User: How does a helical binder grip a surface where greasy side chains and exposed strand backbone lie among charged groups? The target is a TF-B3 domain-containing protein from Myrtoideae, and the binder is a 92-residue minibinder.

Target sequence: MEKRLTHSDLGHLSRLLIGQDLVKSHFLRWMSEETVRQVESGQGADVIVRDMDTSSEHRLVFVFWASSGSYVLKGGWIKEFVKRRGLATGDEVGIYWEPIASEFHFSLLHRAN

Starting binder: NKEEEEAKRELREMLDELEALAKELAKKVHKLPKELQKMTRKMIKEARELIKKDRKRLATEPLSQREFNKIKFEVQSFITAFQRLLAIARAN

This is the structural model for those sequences.
Amino acid sequence: MEKRLTHSDLGHLSRLLIGQDLVKSHFLRWMSEETVRQVESGQGADVIVRDMDTSSEHRLVFVFWASSGSYVLKGGWIKEFVKRRGLATGDEVGIYWEPIASEFHFSLLHRAN
Amino acid sequence: NKEEEEAKRELREMLDELEALAKELAKKVHKLPKELQKMTRKMIKEARELIKKDRKRLATEPLSQREFNKIKFEVQSFITAFQRLLAIARAN
Repeated sequence: MEKRLTHSDLGHLSRLLIGQDLVKSHFLRWMSEETVRQVESGQGADVIVRDMDTSSEHRLVFVFWASSGSYVLKGGWIKEFVKRRGLATGDEVGIYWEPIASEFHFSLLHRAN
Repeated sequence: NKEEEEAKRELREMLDELEALAKELAKKVHKLPKELQKMTRKMIKEARELIKKDRKRLATEPLSQREFNKIKFEVQSFITAFQRLLAIARAN
């Protein structure tokens, strides 16, 4: 799936927000029952996010926030991606769940500027 | 232009590689652990649909940098997964 980064995705919450419909259609149907349970429990699932552009691995947490009804990748998003890659509002990123390795793949698809 | 044509050629070669991996993996799915076989067949179906869609797009549309990066990302993600699955199949 693709996401255009919002101002809040670059903010102090240190999280990438992903809409429910996109998570259900692209990620949850490929995840194990245990991973889904962890994600939706509010505790979150520890996940590897592989940056396919730099060939690096980064540890984040994938979790459902019931208060906002949203799924997020958090626990280092600013340091590991925003700062490291120089991400800005309007940039477009690709996110894919790879079910064999049980990891996310990330790529920077387009810079707004 | 020349740079766009070279980019399209790169993507067509990657799609050809993915197609070859999908074909070999389809022949060897039965050698995988049983718990992986259903997921693998589902992934092969998704990859074949992606290949069909992306080949059509490359043949009929201009290729922006955004679309190049998107296709490359999606195709490489499948290539990586199928290489892992083939390694598992050969080990069993």

Reply: It has to cover the nonpolar patches while leaving polar groups with a partner or with water. Here binder helix 3 crosses the target's strands around Tyr96 and His105, while helix 2 meets the target's Arg29, Trp30 and the loop bearing Pro99 and Ile100. All structures and binding outcomes here are computed, not measured. Each round starts from the working design, the best so far, and its changes are kept only if predicted binding improves.

User: The first round is R66Q with F73Q. Binder Arg66 forms a salt bridge with target Glu92 and touches His110, while Phe73 lies against target Met52, Gly94 to Tyr96 and His105 to Ser107. What happens?

Reply: Computed binding goes down sharply, and the binder cannot be placed reliably. Losing a broad aromatic contact and a charge pair together probably removes too much, though their shares cannot be separated.

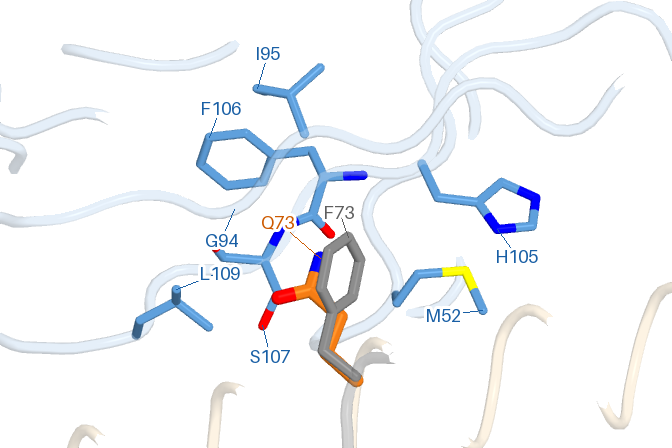
F73Q overlaid on the earlier pose near target Gly94, His105 and Ser107, with the old side chain gray, the new one orange and target residues blue. Dashes in these pictures mark polar contacts in a single prediction; only those that persist from model to model count as bonds in the text.

User: What about N69V, K70Y and A81H? Binder Asn69 hydrogen-bonds to the backbone of target Leu109, Lys70 pairs with target Glu2, and Ala81 touches target Glu98.

Reply: The set is predicted to impair binding severely, leaving no dependable pose. Valine cannot make that hydrogen bond, tyrosine lacks the charge, and histidine needs more room than alanine, so any could contribute.

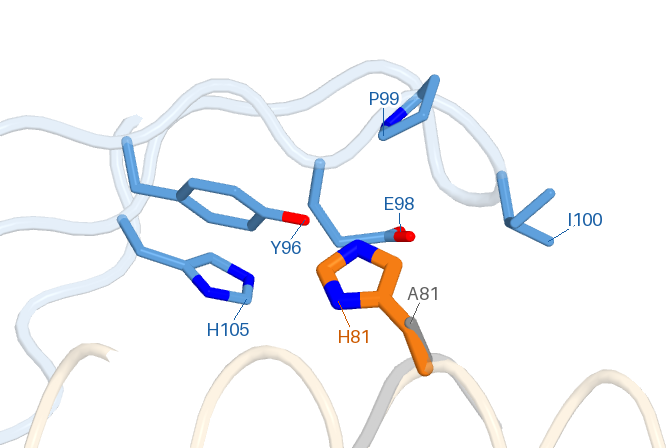
A81H overlaid on the earlier pose, beside target Tyr96, Glu98 and Pro99.

User: And E6R with A81V? Binder Glu6, in helix 1, has no lasting target contact, and Ala81 rests on target Glu98.

Reply: Predicted affinity falls. Val81 reaches target Glu98 and Pro99. Binder Phe73 gains target Leu109 but loses Met52 and Phe106, and binder Met43 loses target Ile100. The binder may settle differently, but neither change is singled out.

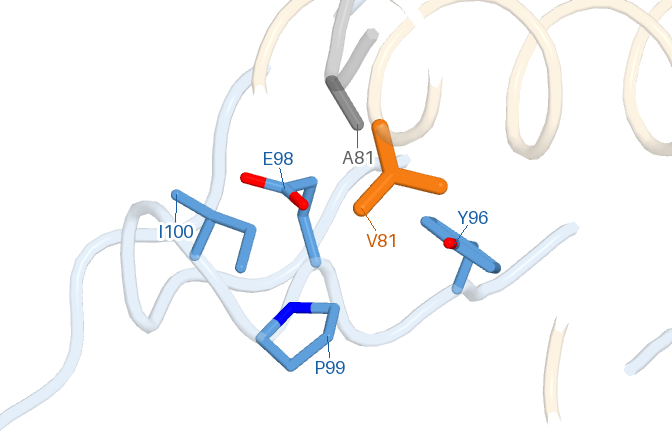
A81V among target Tyr96, Glu98, Pro99 and Ile100.

User: K70D and F73Y alter the binder lysine paired with target Glu2 and the ring lying on the target's strands. How do they fare?

Reply: This variant is predicted to bind far more weakly, with no trustworthy placement. Aspartate would probably repel Glu2, and the tyrosine hydroxyl may be costly to bury.

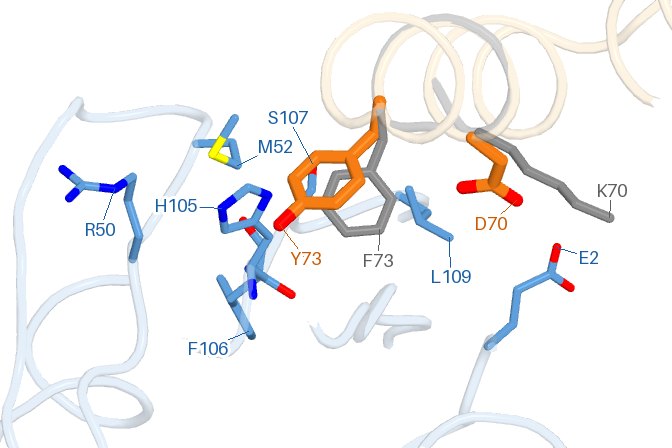
F73Y and K70D overlaid on the earlier pose, near target Glu2, His105 and Ser107.

User: R66H and F73T replace the binder's partner for target Glu92 and that same ring. What follows?

Reply: Predicted affinity falls steeply, again without a reliable pose. Histidine is shorter than arginine and mostly neutral, and threonine probably covers little of the surface that phenylalanine spans.

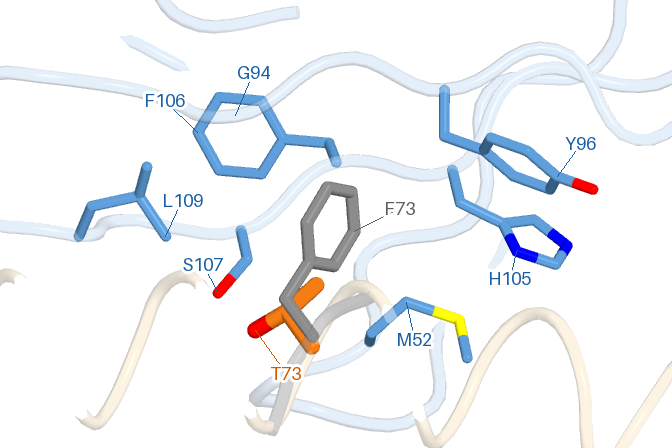
F73T overlaid on the earlier pose, facing target Gly94, Tyr96 and His105.

User: What of K70R and F73H, at the binder positions facing target Glu2 and the strands around His105?

Reply: Together they are predicted to be very harmful, and the contacts are uncertain. Arginine preserves the charge, so the smaller, more polar ring at 73 is the likelier cause, although it is not tested alone.

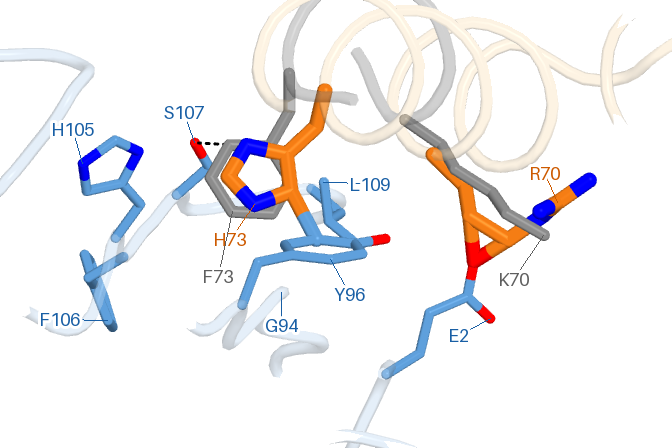
F73H and K70R with target Glu2, Tyr96 and His105.

User: Next come K42R, M43F and K70M. Binder Lys42 touches target Trp30 near the positive Arg29, Met43 contacts target Trp30, Pro99 and Ile100, and Lys70 pairs with target Glu2.

Reply: Computed binding goes down, so the starting binder remains the working design. Arg42 and Phe43 keep their predecessors' neighbours, while Met70 leans on target Leu109. The salt bridge to Glu2 disappears, as does one between binder Glu46 and target Arg29, which may explain the decline.

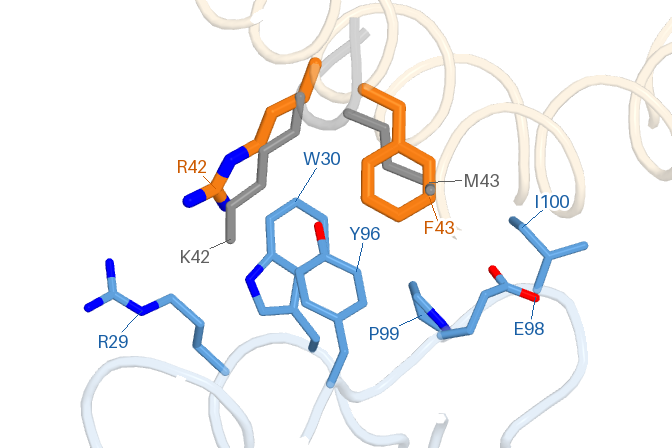
M43F and K42R beside target Arg29, Trp30 and Pro99.

User: How about E74Y and S77N? Binder Glu74 sits near the similarly negative target Glu2, and Ser77 touches target Tyr96 and hydrogen-bonds to His105.

Reply: The pair is predicted to improve binding greatly, and both changes enter the working design. Tyr74 lies against target Met1 and Glu2, hydrogen-bonding to Glu2 and the Met1 backbone. Asn77 keeps serine's interactions and fits more closely against His105. Relief of repulsion and a snugger polar contact are both plausible reasons.

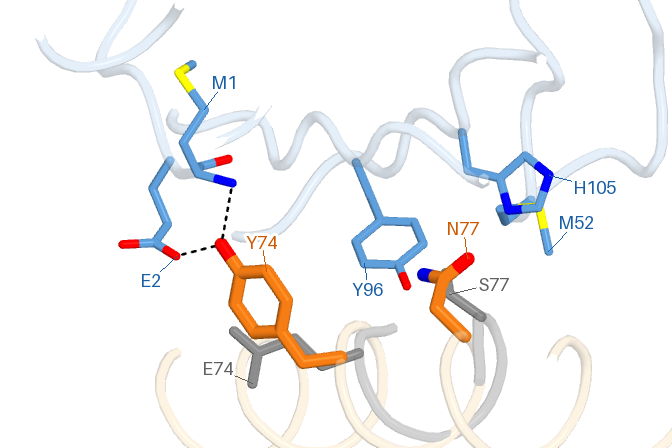
S77N and E74Y with target Met1, Glu2, Tyr96 and His105.

User: Now K42I and F73Y. Binder Lys42 still touches target Trp30 near Arg29, and Phe73 covers target Gly94 to Tyr96, His105, Ser107 and Leu109.

Reply: The variant is predicted to bind more weakly. Ile42 keeps the Trp30 contact. Tyr73 hydrogen-bonds to the target backbone at Gly94, Tyr96 and His105 but loses Ile95, and binder Asn77 loses its close fit against His105. The new bonds may not repay the cost of stripping water from the hydroxyl.

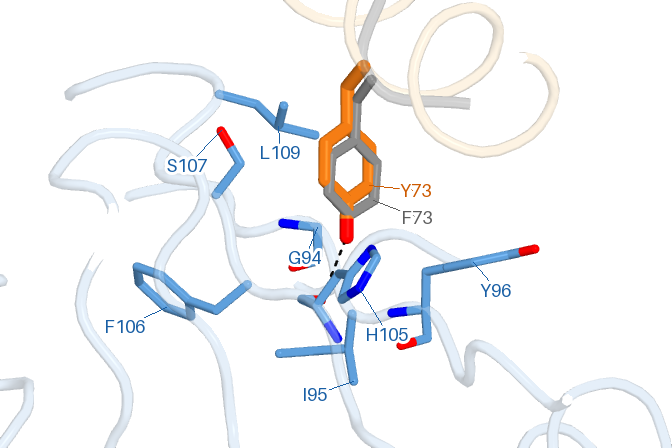
F73Y against target Gly94, Ile95, Tyr96 and His105.

User: What do E10I and Y74E do? Binder Glu10 makes no regular target contact, while Tyr74 bonds to target Met1 and Glu2.

Reply: They are predicted to be harmless but bring no gain, so Tyr74 stays. Ile10 does not engage the target, and Glu74 again sits near Glu2 without tyrosine's bonds. This suggests that Asn77 supplies much of the earlier gain, provided Ile10 is not compensating.

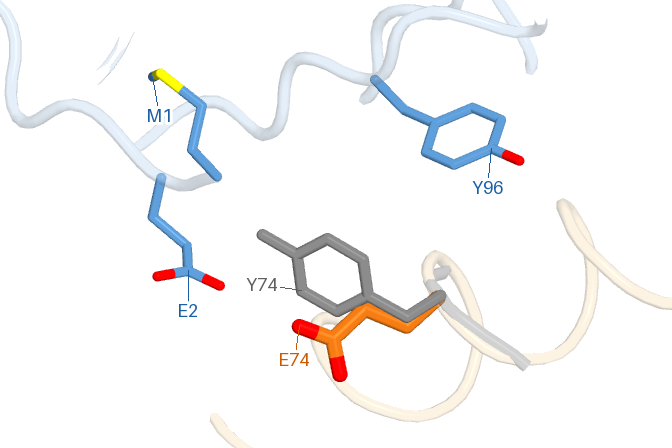
Y74E near target Met1, Glu2 and Tyr96.

User: And K42E with A81V? Binder Lys42 neighbours target Arg29 and Trp30, and Ala81 now only grazes target Glu98.

Reply: Predicted affinity rises, and the working design takes both. Glu42 forms a salt bridge with Arg29 while still touching Trp30, and Val81 contacts target Tyr96, Glu98 and Pro99. Charge attraction and fuller packing could each help. Since A81V also appears in an earlier losing pair, its value may depend on its surroundings.

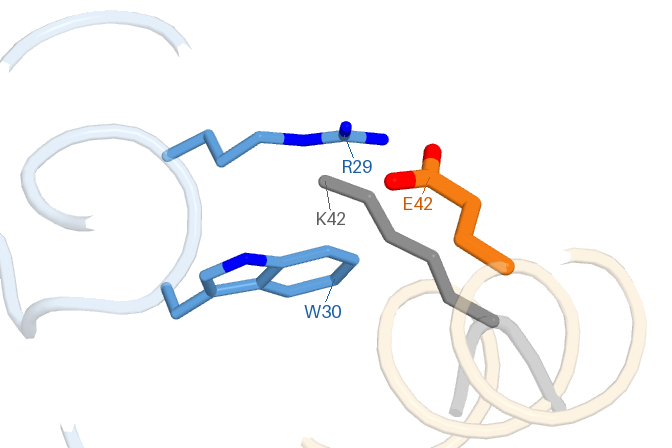
K42E beside target Arg29 and Trp30.

User: Consider K70N and N77F. Binder Lys70 touches target Glu2, and Asn77 sits against target Tyr96 and hydrogen-bonds to His105.

Reply: Computed binding goes down a long way. Asn70 still touches Glu2, but Phe77 leaves His105 for target Tyr96, Trp97 and Glu98, and binder Tyr74 loses target Met1. The bulky ring cannot supply the hydrogen bond and probably disturbs its neighbours, while the lost charge at 70 may add to the cost.

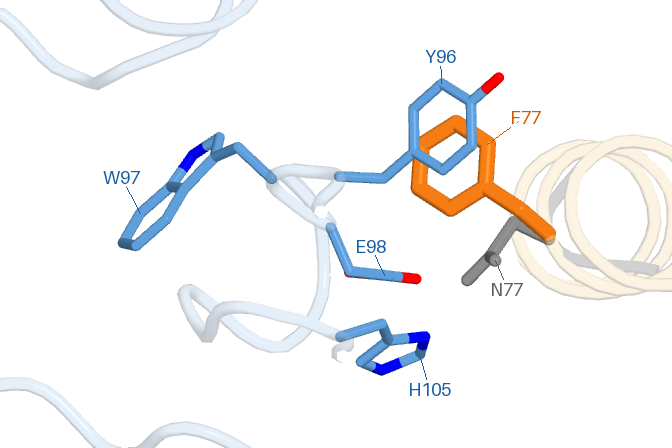
N77F among target Tyr96, Trp97, Glu98 and His105.

User: What about M43L, A47G and T80I? Binder Met43 touches target Trp30 and Pro99, whereas Ala47 and Thr80 have no persistent target contact.

Reply: This version is predicted to bind more tightly and becomes the working design. Leu43 touches only Trp30, Gly47 makes no steady contact, and Ile80 just brushes target Met52, Glu98 and His105. These contacts do not explain the gain.

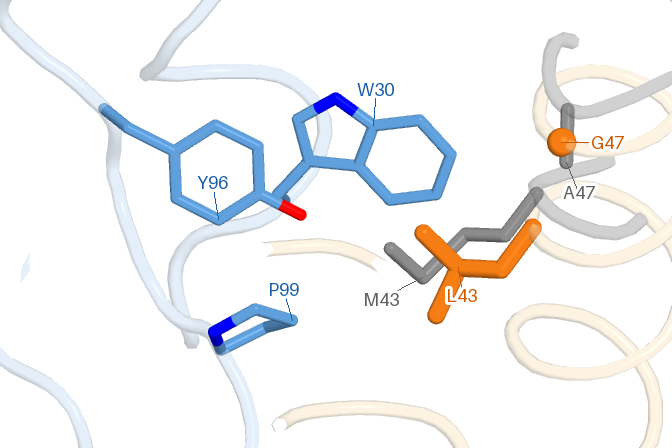
M43L and A47G with target Trp30, Tyr96 and Pro99.

User: How do R66Q and V81A fare? Binder Arg66 pairs with target Glu92, touches His110 and lies near the positive Arg4. Binder Val81 rests on target Tyr96 and Glu98.

Reply: They are predicted to impair binding. Gln66 keeps His110 and hydrogen-bonds to Glu92, while Ala81 hardly reaches the target. A lost charge pair and thinner packing may be responsible, despite new salt bridges from binder Lys70 to target Glu92 and binder Arg84 to target Glu103.

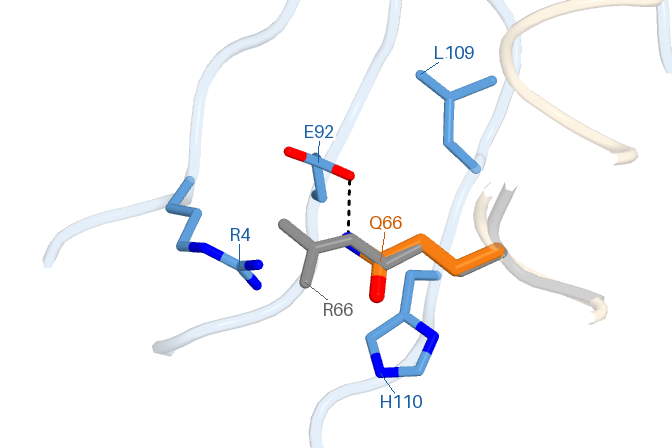
R66Q near target Arg4, Glu92 and His110.

User: Then L43Y and Y74R? Binder Leu43 touches target Trp30, and Tyr74 bonds to target Met1 and Glu2.

Reply: Predicted affinity falls. Tyr43 contacts target Trp30 and Pro99 and hydrogen-bonds to Tyr96, and Arg74 forms a salt bridge with Glu2. However, the Met1 contact goes, and binder Asn77 no longer nestles against target His105. The added polar bonds may come at the expense of fit.

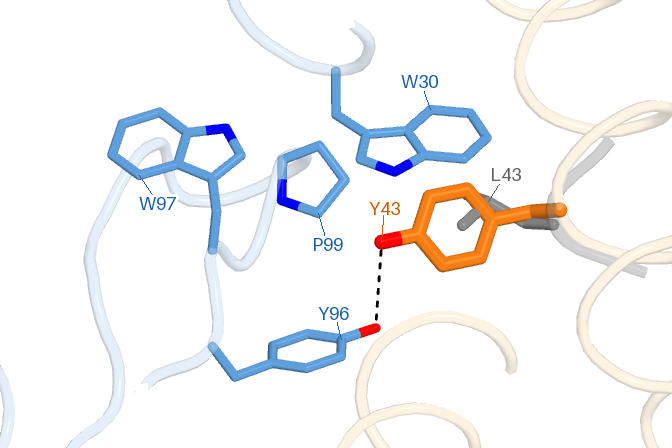
L43Y beside target Trp30, Tyr96 and Pro99.

User: What happens with E42G and I88V? Binder Glu42 pairs with target Arg29 and touches Trp30, and Ile88 skims target Ile100.

Reply: Computed binding is about level, and the working design stays as it is. Gly42 loses the salt bridge and scarcely meets Trp30, while Val88 has no regular contact. That bridge therefore seems dispensable here, so any benefit of K42E may lie more in removing a positive charge.

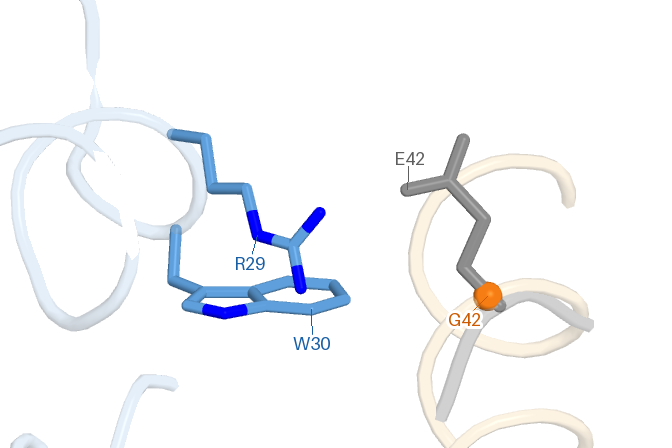
E42G next to target Arg29 and Trp30.

User: And L43Y with V81F? Binder Leu43 lies against target Trp30, and Val81 against target Tyr96 and Glu98.

Reply: The combination is predicted to bind much more weakly. Tyr43 hydrogen-bonds to Trp30 and touches target Pro99, while Phe81 leaves Tyr96 and contacts target Glu98, Pro99 and Ile100. Binder Glu46 loses its contact with Trp30. Two large rings near one loop may crowd it and shift the helices.

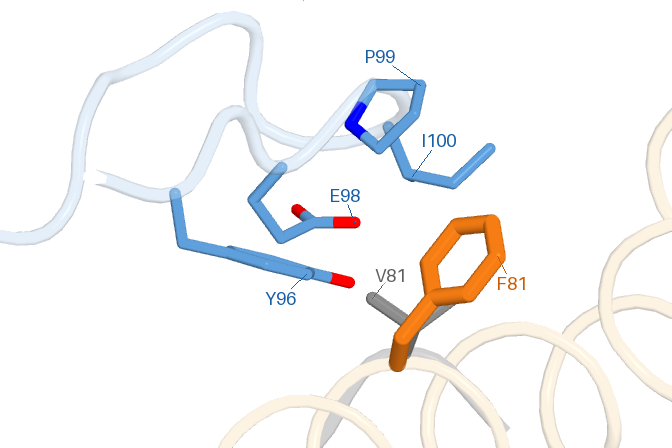
V81F among target Tyr96, Glu98, Pro99 and Ile100.

User: Which design comes out best?

Reply: The working design carrying K42E, M43L, A47G, E74Y, S77N, T80I and A81V. It is predicted to bind far more tightly than the start, with a confidently modelled interface.

Final sequence: NKEEEEAKRELREMLDELEALAKELAKKVHKLPKELQKMTRELIKEGRELIKKDRKRLATEPLSQREFNKIKFYVQNFIIVFQRLLAIARAN

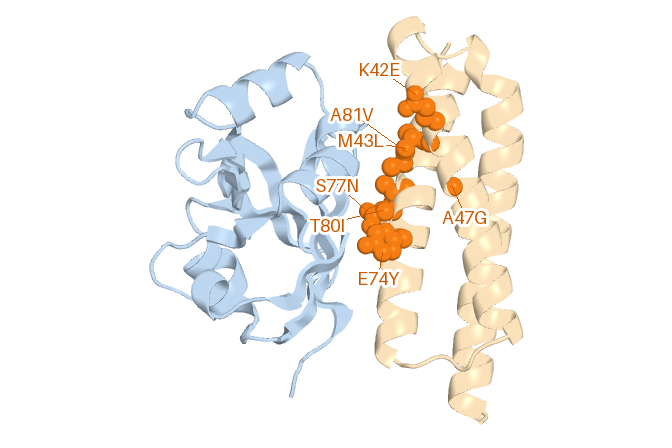
The whole final complex, with the target pale blue, the binder pale orange and side chains that differ from the start as orange spheres.

User: So what does this target want from a binder?

Reply: The predictions favor a closely fitted helix 3, with Phe73 on the target's strands, Asn77 hydrogen-bonded to target His105, and a modest nonpolar side chain such as Val81 against target Tyr96 and Glu98. Around these, the favored design places binder Arg66, Lys70 and Arg84 opposite target Glu92, Glu2 and Glu98, respectively. Binder Asn69 bonds to the backbone of target Leu109, and binder Leu85 covers target Ile100. Binder Tyr74 reaches target Met1 and Glu2 but appears replaceable.

On helix 2, the predictions favor Met39 and Leu43 against target Trp30, with Glu46 and an acidic or small neutral residue at 42 facing target Arg29.

Every variant that replaces binder Phe73, Arg66 or Lys70, or puts an aromatic ring at 43, 77 or 81, is predicted to bind more weakly. Those changes all come with others, so individual blame is an inference, but they are the ones the predictions suggest avoiding.